# Editing an antibody Fv against a bacterial plasmid stabilization protein

Target, a bacterial plasmid stabilization protein: MNFILSDEARDDLIDIQDYIALDSPRQAERVIDDIFTVFDKLAANPMIGHVREDLTSRPVRFFSVHSYLIIYNATSRPLSIVRILSGYRDIAVLLE

Starting Fv, with heavy chain (HC) and light chain (LC) each numbered sequentially: VH: QVQLQQSGPELVKPGASVKISCKASGYISPLLAISWVKQRPGEGPEWIGRIITYFGTTSSTGKFKDKATLTADKSSNTAYIHLSSLTSEDSAVYFCARDHNVIGFGYWGQGTTLTVSS VL: DIQMTQSPASLSASVGEAVTITCRLSENVGNNLAWYQQKQGKSPQLLVYRASTLFEGVPSRFSGSGSGTQFSLKINSLQPEDFGTYYCQHYSRYLYTFGGGTKLEIK

Predicted starting complex, target first:
């Protein structure tokens, strides 16, 4: 396994799927596929995301896919996916 | 979209255990969830529980907590239901279904008939 | 547990007639209700989800309506292939409950 998902990240994925599926089940599946593709990309190249010290002091990086931010620990092995959050949410609050 | 193929019918004795498989093929979502449903003759369907095959995480009703164990092999996209301490009350058709959460069960396996007979 | 009552338990109707089947629930479920058709010896097939949305491939003679605690499935202009048993289902990410069913027999 090249990455692991936190319990919160698993719940985030289910919430994203359910939210999109209300309008388009096919688009929900496509967005989830794209997110998982990015997990593989981050596992292979952990440093391609960005640090956002303005949002958190936690040692995490950020990478965008669609309107979502993948939040991950770049130094963990396997790569640790911490959260997947909509860019419209208050991310600083949700991280602390 | 997804196709679900279940293992064949089972004839077993009381007190035994059985494992029924549900193999997914076609389009496999990374969040594929499989629900299991029991239906006795002349009765309506009864939900047992579900598994998200990638995570192996399960949920079920309390009624089936000690009767049914749900597992999955994500490398083969196969979900399993293990039924233990079988009695005649467990004789039923068991279905697997693609669980869409907010859409219900869009795609179903063909069913597996379990007969528990002394 | 949510109690679900389907009515009628059975009905007979002729080809070309319209029928309505109802489902009442003990709790408000918003629009999280689905309808299934099951022919003898077959798996259930999804007809309607979110109370009123037709699943792909379902003929337009089927329609669902209702919200909260009372829901209906209507079949306009019955066809010979429509006989069977119909189930309502409440669904959520945590719990699924089926109604007791309505057996539709063609006269």
């Amino acid at each position: 396994m090249n990455f692991i998902l936190s319990d919160e990240a698993r719940d985030d994925l289910i919430d994203i799927q359910d939210y999109i599926a209300l309008d388009s089940p096919r688009q929900a599946e496509r967005v989830i596929d794209d997110i998982f593709t990015v997990f593989d990309k981050l596992a292979a190249n952990p440093m391609i995301g960005h640090v956002r010290e303005d949002l958190t002091s936690r040692p995490v990086r950020f990478f965008s896919v669609h309107s979502y931010l993948i939040i991950y620990n770049a130094t963990s092995r396997p790569l640790s996916i911490v959260r997947i959050l909509s860019g419209y949410r208050d991310i600083a609050v949700l991280l602390e | 979209q997804v196709q679900l193929q279940q293992s064949g019918p089972e004839l077993v004795k009381p007190g035994a255990s059985v494992k029924i498989s549900c193999k997914a093929s076609g389009y496999i979502s990374p969040l594929l969830a499989i629900s299991w449903v029991k239906q006795r003759p002349g009765e309506g369907p009864e939900w047992i529980g579900r598994i998200i095959t990638y995570f192996g995480t399960t949920s079920s009703t309390g009624k089936f907590k000690d009767k049914a164990t749900l597992t999955a092999d994500k490398s083969s996209n196969t979900a399993y239901i293990h039924l233990s301490s079988l009695t005649s009350e467990d004789s039923a058709v068991y279905f697997c279904a693609r669980d869409h959460n907010v859409i219900g069960f869009g795609y179903w396996g063909q069913g597996t008939t379990l007969t528990v007979s002394s | 547990d949510i109690q679900m009552t389907q009515s009628p338990a059975s009905l007979s109707a002729s080809v070309g007639e319209a029928v309505t089947i109802t489902c009442r629930l003990s709790e408000n479920v918003g629009n999280n209700l689905a309808w299934y058709q099951q022919k003898q010896g077959k798996s259930p097939q999804l007809l309607v989800y979110r109370a009123s949305t037709l699943f792909e491939g379902v003929p337009s003679r089927f329609s669902g309506s209702g919200s909260g605690t009372q829901f209906s499935l209507k079949i306009n202009s019955l066809q010979p292939e429509d006989f069977g048993t119909y189930y309502c289902q409440h669904y959520s990410r945590y719990l699924y409950t089926f109604g007791g069913g309505t057996k539709l027999e063609i006269k």

All structures and outcomes here are computed predictions rather than experimental measurements.

## Step 1: HC position 100

Problem: With the starting design as the reference, what does H to S at position 100 in CDR-H3 do?

Solution: Predicted affinity is essentially unchanged, so the edit is not kept. Histidine grazes target E29, whereas serine, in a shifted pose, grazes D18. HC Y27 gains contacts with target P25 and E29, while HC P30 and Y54 lose packing. These changes may cancel out.

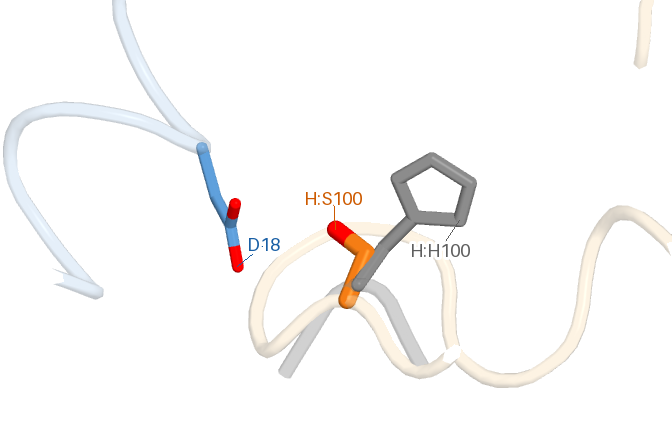
H to S at HC position 100 near target D18, with the old binder overlaid on the new pose, the old side chain gray, the new one orange and the target blue. These views use one predicted model apiece and draw its polar contacts as dashes; the discussion ignores those that don't recur across predictions.

## Step 2: HC position 31

Problem: How does the Fv respond to L to Q at position 31 in CDR-H1?

Solution: The modelled interface deteriorates sharply, and leucine stays. It rests against target L13, Q17, I32 and F36, a largely hydrophobic helical surface. Glutamine hydrogen-bonds to the L13 backbone, but packs only against I32, and the pose moves. A polar amide seems a poor substitute for that nonpolar contact.

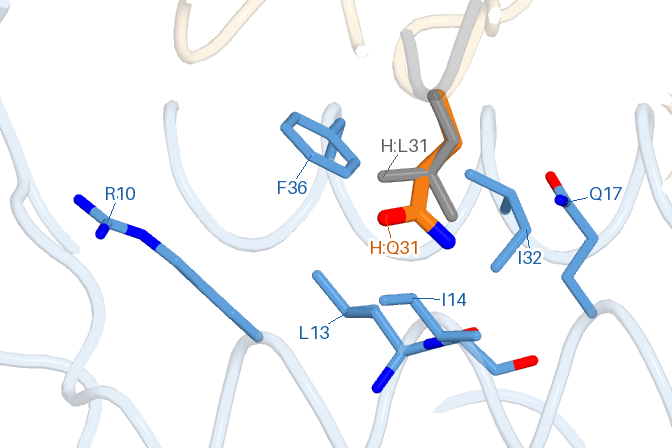
L to Q at HC position 31, with target L13, Q17, I32 and F36.

## Step 3: HC position 98

Problem: What follows from R to L at position 98 in CDR-H3?

Solution: The variant is a poorer predicted binder and is set aside. Arginine forms a salt bridge with target E29, while leucine makes no lasting target contact. The cost could come from losing the charge pair or from accommodating a branched hydrophobic group, and this edit alone cannot separate the two.

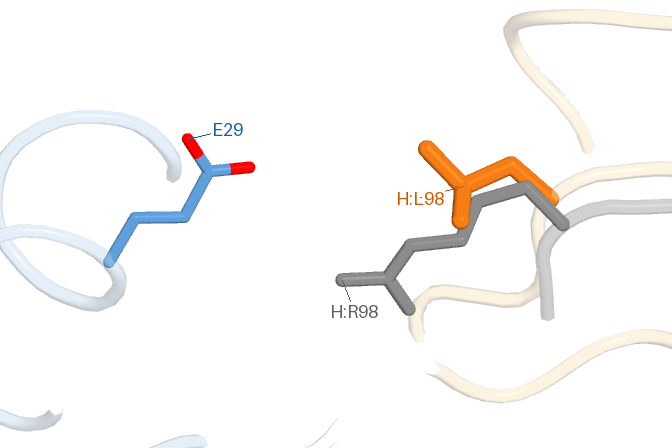
R to L at HC position 98, with target E29.

## Step 4: HC position 55

Problem: Does F to L at position 55 in CDR-H2 make a difference?

Solution: Predicted binding holds about level, and the reference stands. Phenylalanine lies against target L5 and R10. Leucine loses L5 but keeps R10, adding a hydrogen bond to it through the binder's backbone, and LC R93 gains contact with target I14. An aromatic ring appears to be optional here.

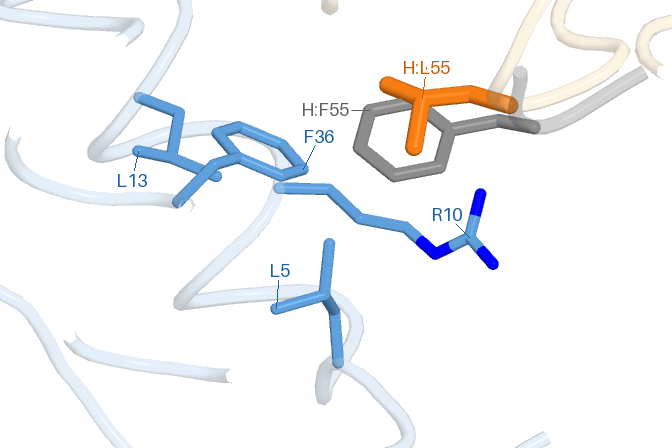
F to L at HC position 55, with target L5, R10, L13 and F36.

## Step 5: HC position 55

Problem: What about F to Y at position 55?

Solution: This edit is predicted to weaken binding greatly and is dropped. Tyrosine still meets target L5 and R10, although HC P30 loses target D33 and HC Y54 loses F36. The contacts hardly explain so large an effect. Since leucine is tolerated, the added hydroxyl may be too polar or reach too far.

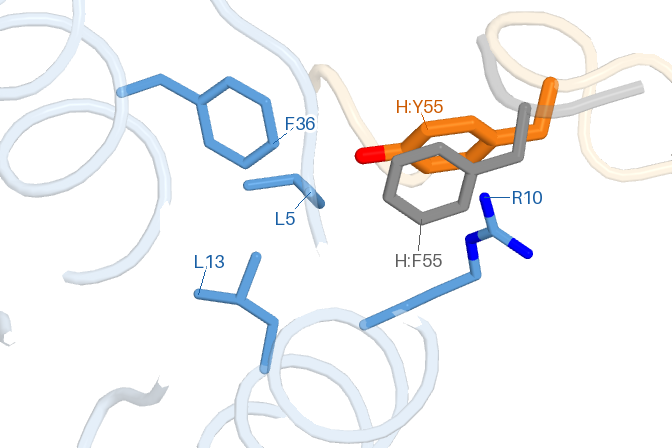
F to Y at HC position 55, with target L5, R10, L13 and F36.

## Step 6: HC position 102

Problem: How does V to L at position 102 in CDR-H3 fare?

Solution: Predicted affinity is lower, so valine remains. It sits against target D18 and L22, about a helical turn apart, whereas leucine reaches only D18. The compact valine probably fits this spot more closely: a larger hydrophobic side chain need not make more contact.

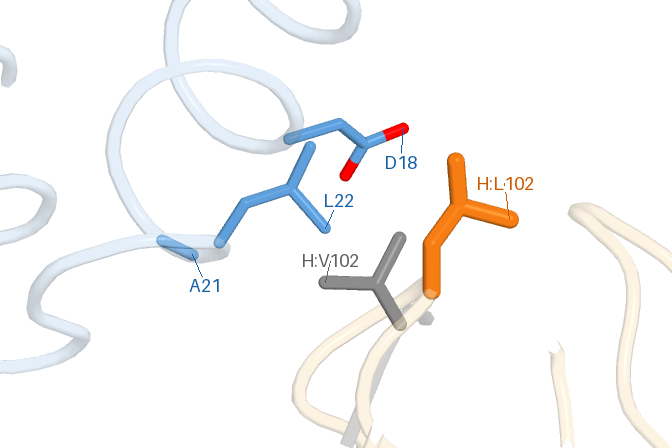
V to L at HC position 102, with target D18, A21 and L22.

## Step 7: HC position 103

Problem: What is the effect of I to S at position 103 in CDR-H3?

Solution: The modelled interface is about as good as before, and the edit is not adopted. Isoleucine's packing against target P25 gives way to a hydrogen bond from serine to the target A21 backbone, and HC Y54 loses target M1. The polar contact may compensate for the lost packing.

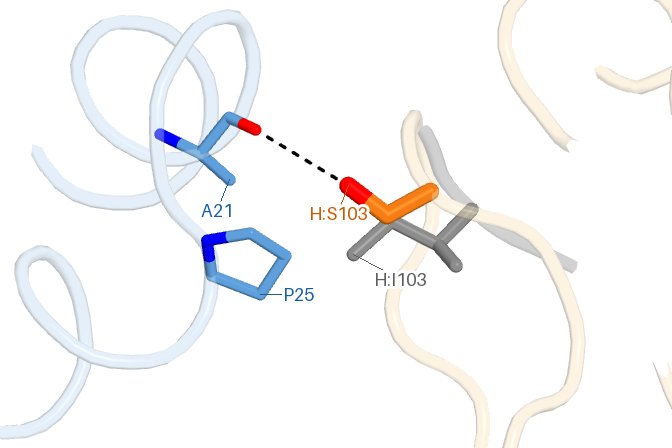
I to S at HC position 103, with target A21 and P25.

## Step 8: HC position 98

Problem: What happens with R to G at position 98?

Solution: Little change in affinity is expected, and arginine is retained. Glycine gives up the salt bridge to target E29, while HC V102 picks up target A21. The bridge is therefore dispensable in the model. Leucine's result in step 3 may owe more to its shape, or glycine may let the loop adjust and compensate.

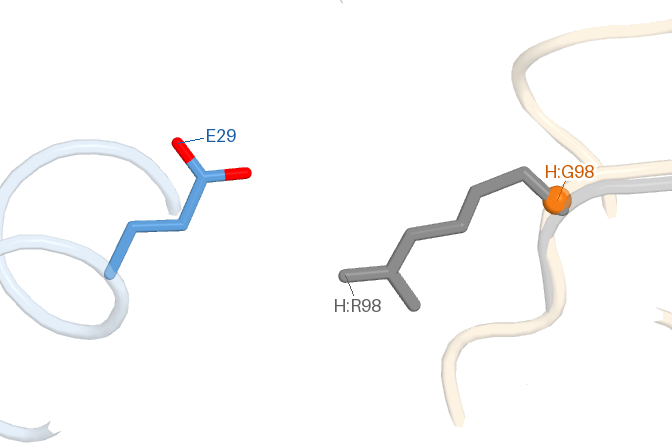
R to G at HC position 98, with target E29.

## Step 9: HC position 31

Problem: Where does L to V at position 31 lead?

Solution: It gives a far poorer predicted binder, and the reference is unchanged. Valine holds on to target I32 and F36 but no longer reaches L13 or Q17. Together with the glutamine result, this suggests that the site needs leucine's length as well as its hydrophobicity.

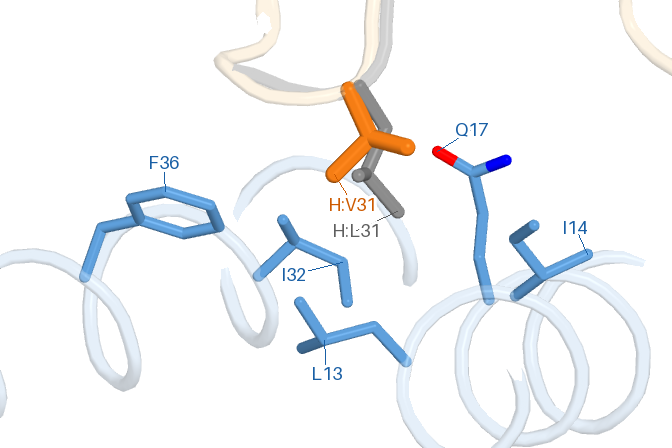
L to V at HC position 31, with target L13, I14, Q17, I32 and F36.

## Step 10: HC position 54

Problem: What comes of Y to Q at position 54 in CDR-H2?

Solution: The modelled interface improves, and this variant becomes the reference. Tyrosine leans on target M1 and F36, while glutamine only brushes M1. HC P30 also loses target D33. The contacts do not account for the gain, though a flexible side chain may be easier to accommodate than the ring.

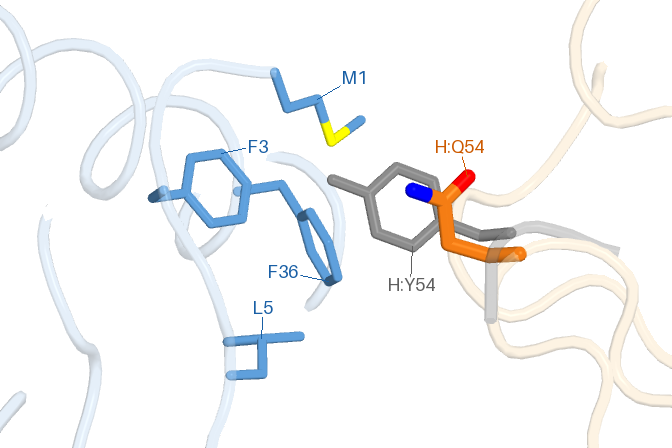
Y to Q at HC position 54, with target M1, F3, L5 and F36.

## Step 11: HC position 101

Problem: With Q54 in place, does N to H at position 101 in CDR-H3 matter?

Solution: Predicted affinity stays much the same, so asparagine is kept. Both residues pack against target D18, but only asparagine hydrogen-bonds to it. That bond seems to contribute little, perhaps because water can satisfy the same polar groups.

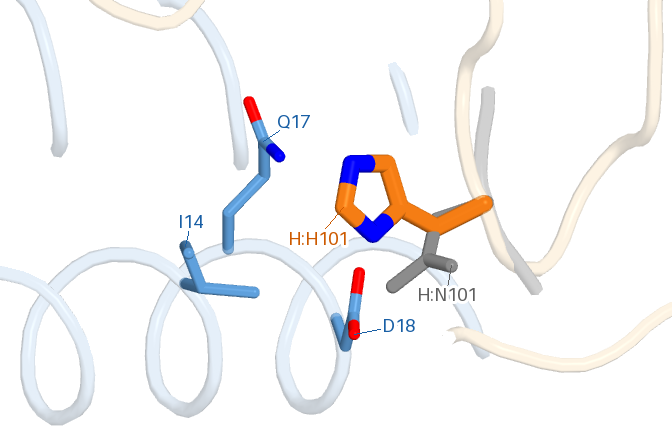
N to H at HC position 101, with target I14, Q17 and D18.

## Step 12: HC position 27

Problem: What does Y to H at position 27 in CDR-H1 change?

Solution: The variant is a comparable predicted binder and does not replace the reference. Histidine preserves the hydrogen bond to target D33 but lacks tyrosine's packing against E29 and D33. A smaller ring that can donate a hydrogen bond appears sufficient beside these acidic residues.

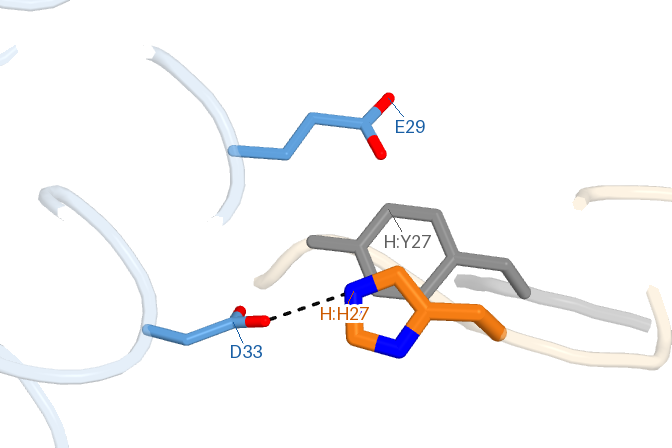
Y to H at HC position 27, with target E29 and D33.

## Step 13: HC position 29

Problem: How does S to P at position 29 in CDR-H1 turn out?

Solution: The edit is expected to enhance affinity and joins Q54 in the reference. Serine and proline both merely skim target Q17, but the pose changes. HC Y27 switches its hydrogen bond from target D33 to E29, HC P30 trades F36 for E29, and HC L31 trades packing on Q17 for I14. Proline restricts the backbone, so it may help by shaping the loop.

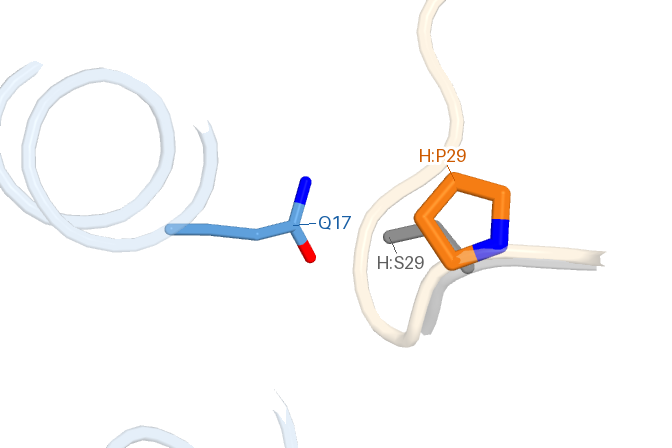
S to P at HC position 29 near target Q17, with the old binder overlaid on the new pose.

## Step 14: HC position 31

Problem: In this reference, what does L to H at position 31 bring?

Solution: Predicted affinity is much lower, and the edit is discarded. Leucine now packs against target L13 and I14, with its backbone hydrogen-bonded to Q17. The histidine variant yields no reliable pose, so its contacts are uncertain. A rigid polar ring plausibly suits this hydrophobic patch badly.

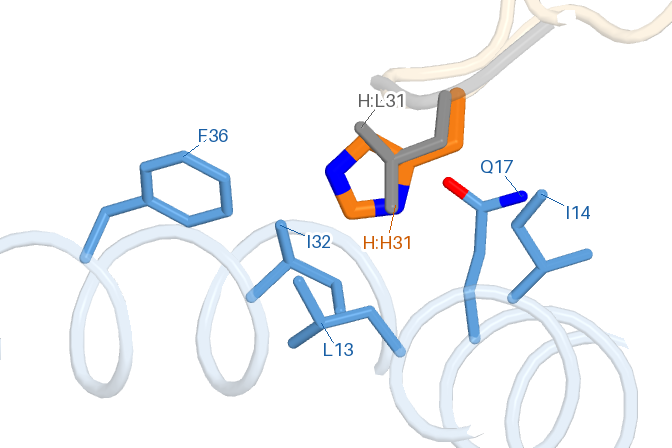
L to H at HC position 31, overlaid on the earlier design's pose, with target L13, I14, Q17, I32 and F36.

## Step 15: HC position 100

Problem: What does H to S at position 100 do alongside Q54 and P29?

Solution: It is predicted to strengthen binding and is carried forward. Histidine here packs against target D18. Serine hydrogen-bonds to D18 instead, while the HC N101 backbone loses its bond to that residue. The same edit was neutral in step 1, so the intervening edits may have placed the hydroxyl where it can be useful.

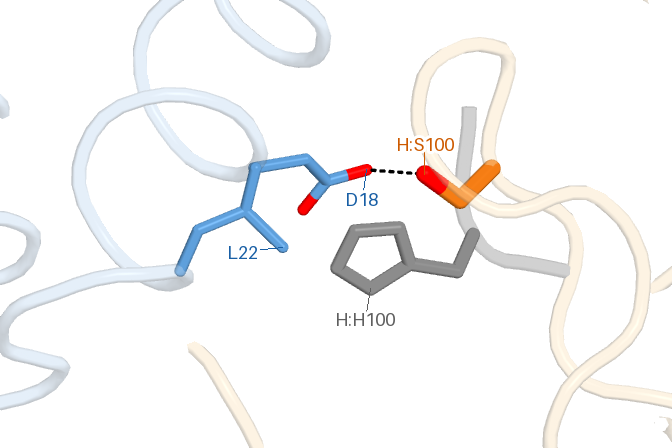
H to S at HC position 100, with target D18 and L22.

## The resulting design

The best design combines three HC edits: S to P at position 29, Y to Q at position 54 and H to S at position 100. It is a far better predicted binder than the start, with a confidently modelled interface.

Its sequence: VH: QVQLQQSGPELVKPGASVKISCKASGYIPPLLAISWVKQRPGEGPEWIGRIITQFGTTSSTGKFKDKATLTADKSSNTAYIHLSSLTSEDSAVYFCARDSNVIGFGYWGQGTTLTVSS VL: DIQMTQSPASLSASVGEAVTITCRLSENVGNNLAWYQQKQGKSPQLLVYRASTLFEGVPSRFSGSGSGTQFSLKINSLQPEDFGTYYCQHYSRYLYTFGGGTKLEIK

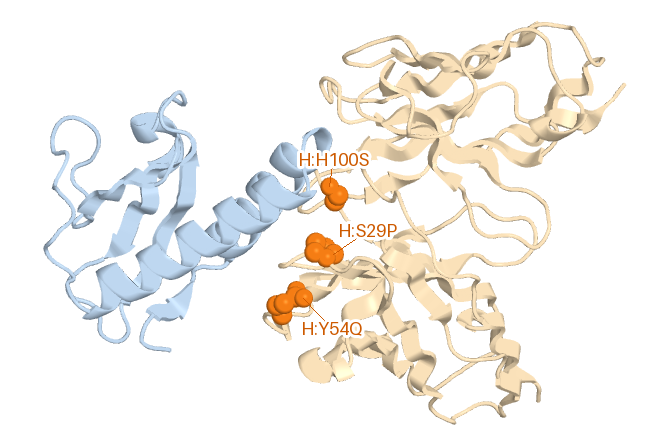
The final complex, with the target pale blue, the binder pale orange and the side chains that differ from the start as orange spheres.

## What does this target want?

The predictions favor well-fitted nonpolar side chains. HC position 31 prefers leucine, against target L13 and I14 in the final model; glutamine, valine and histidine are all costly. HC position 55, against target L5, R10 and F36, accepts phenylalanine or leucine but disfavors tyrosine. HC position 102, against target D18, Y19 and L22, prefers valine to leucine.

They also favor proline at HC position 29, glutamine over tyrosine at 54 and, with those present, serine at 100. The tested edits at HC positions 27, 101 and 103 are tolerated, and 98 accepts glycine but disfavors leucine.

Basic and hydrogen-bonding side chains meet the target's acidic helical surface. HC R98 ends up paired with target D18, which HC S100 also contacts, and HC Y27 bonds to E29. HC R50 and LC Y94 engage target D11, while LC R93 pairs with D12 and D15 despite lying near the like-charged R83. These last three binder positions were never edited, so their importance is untested.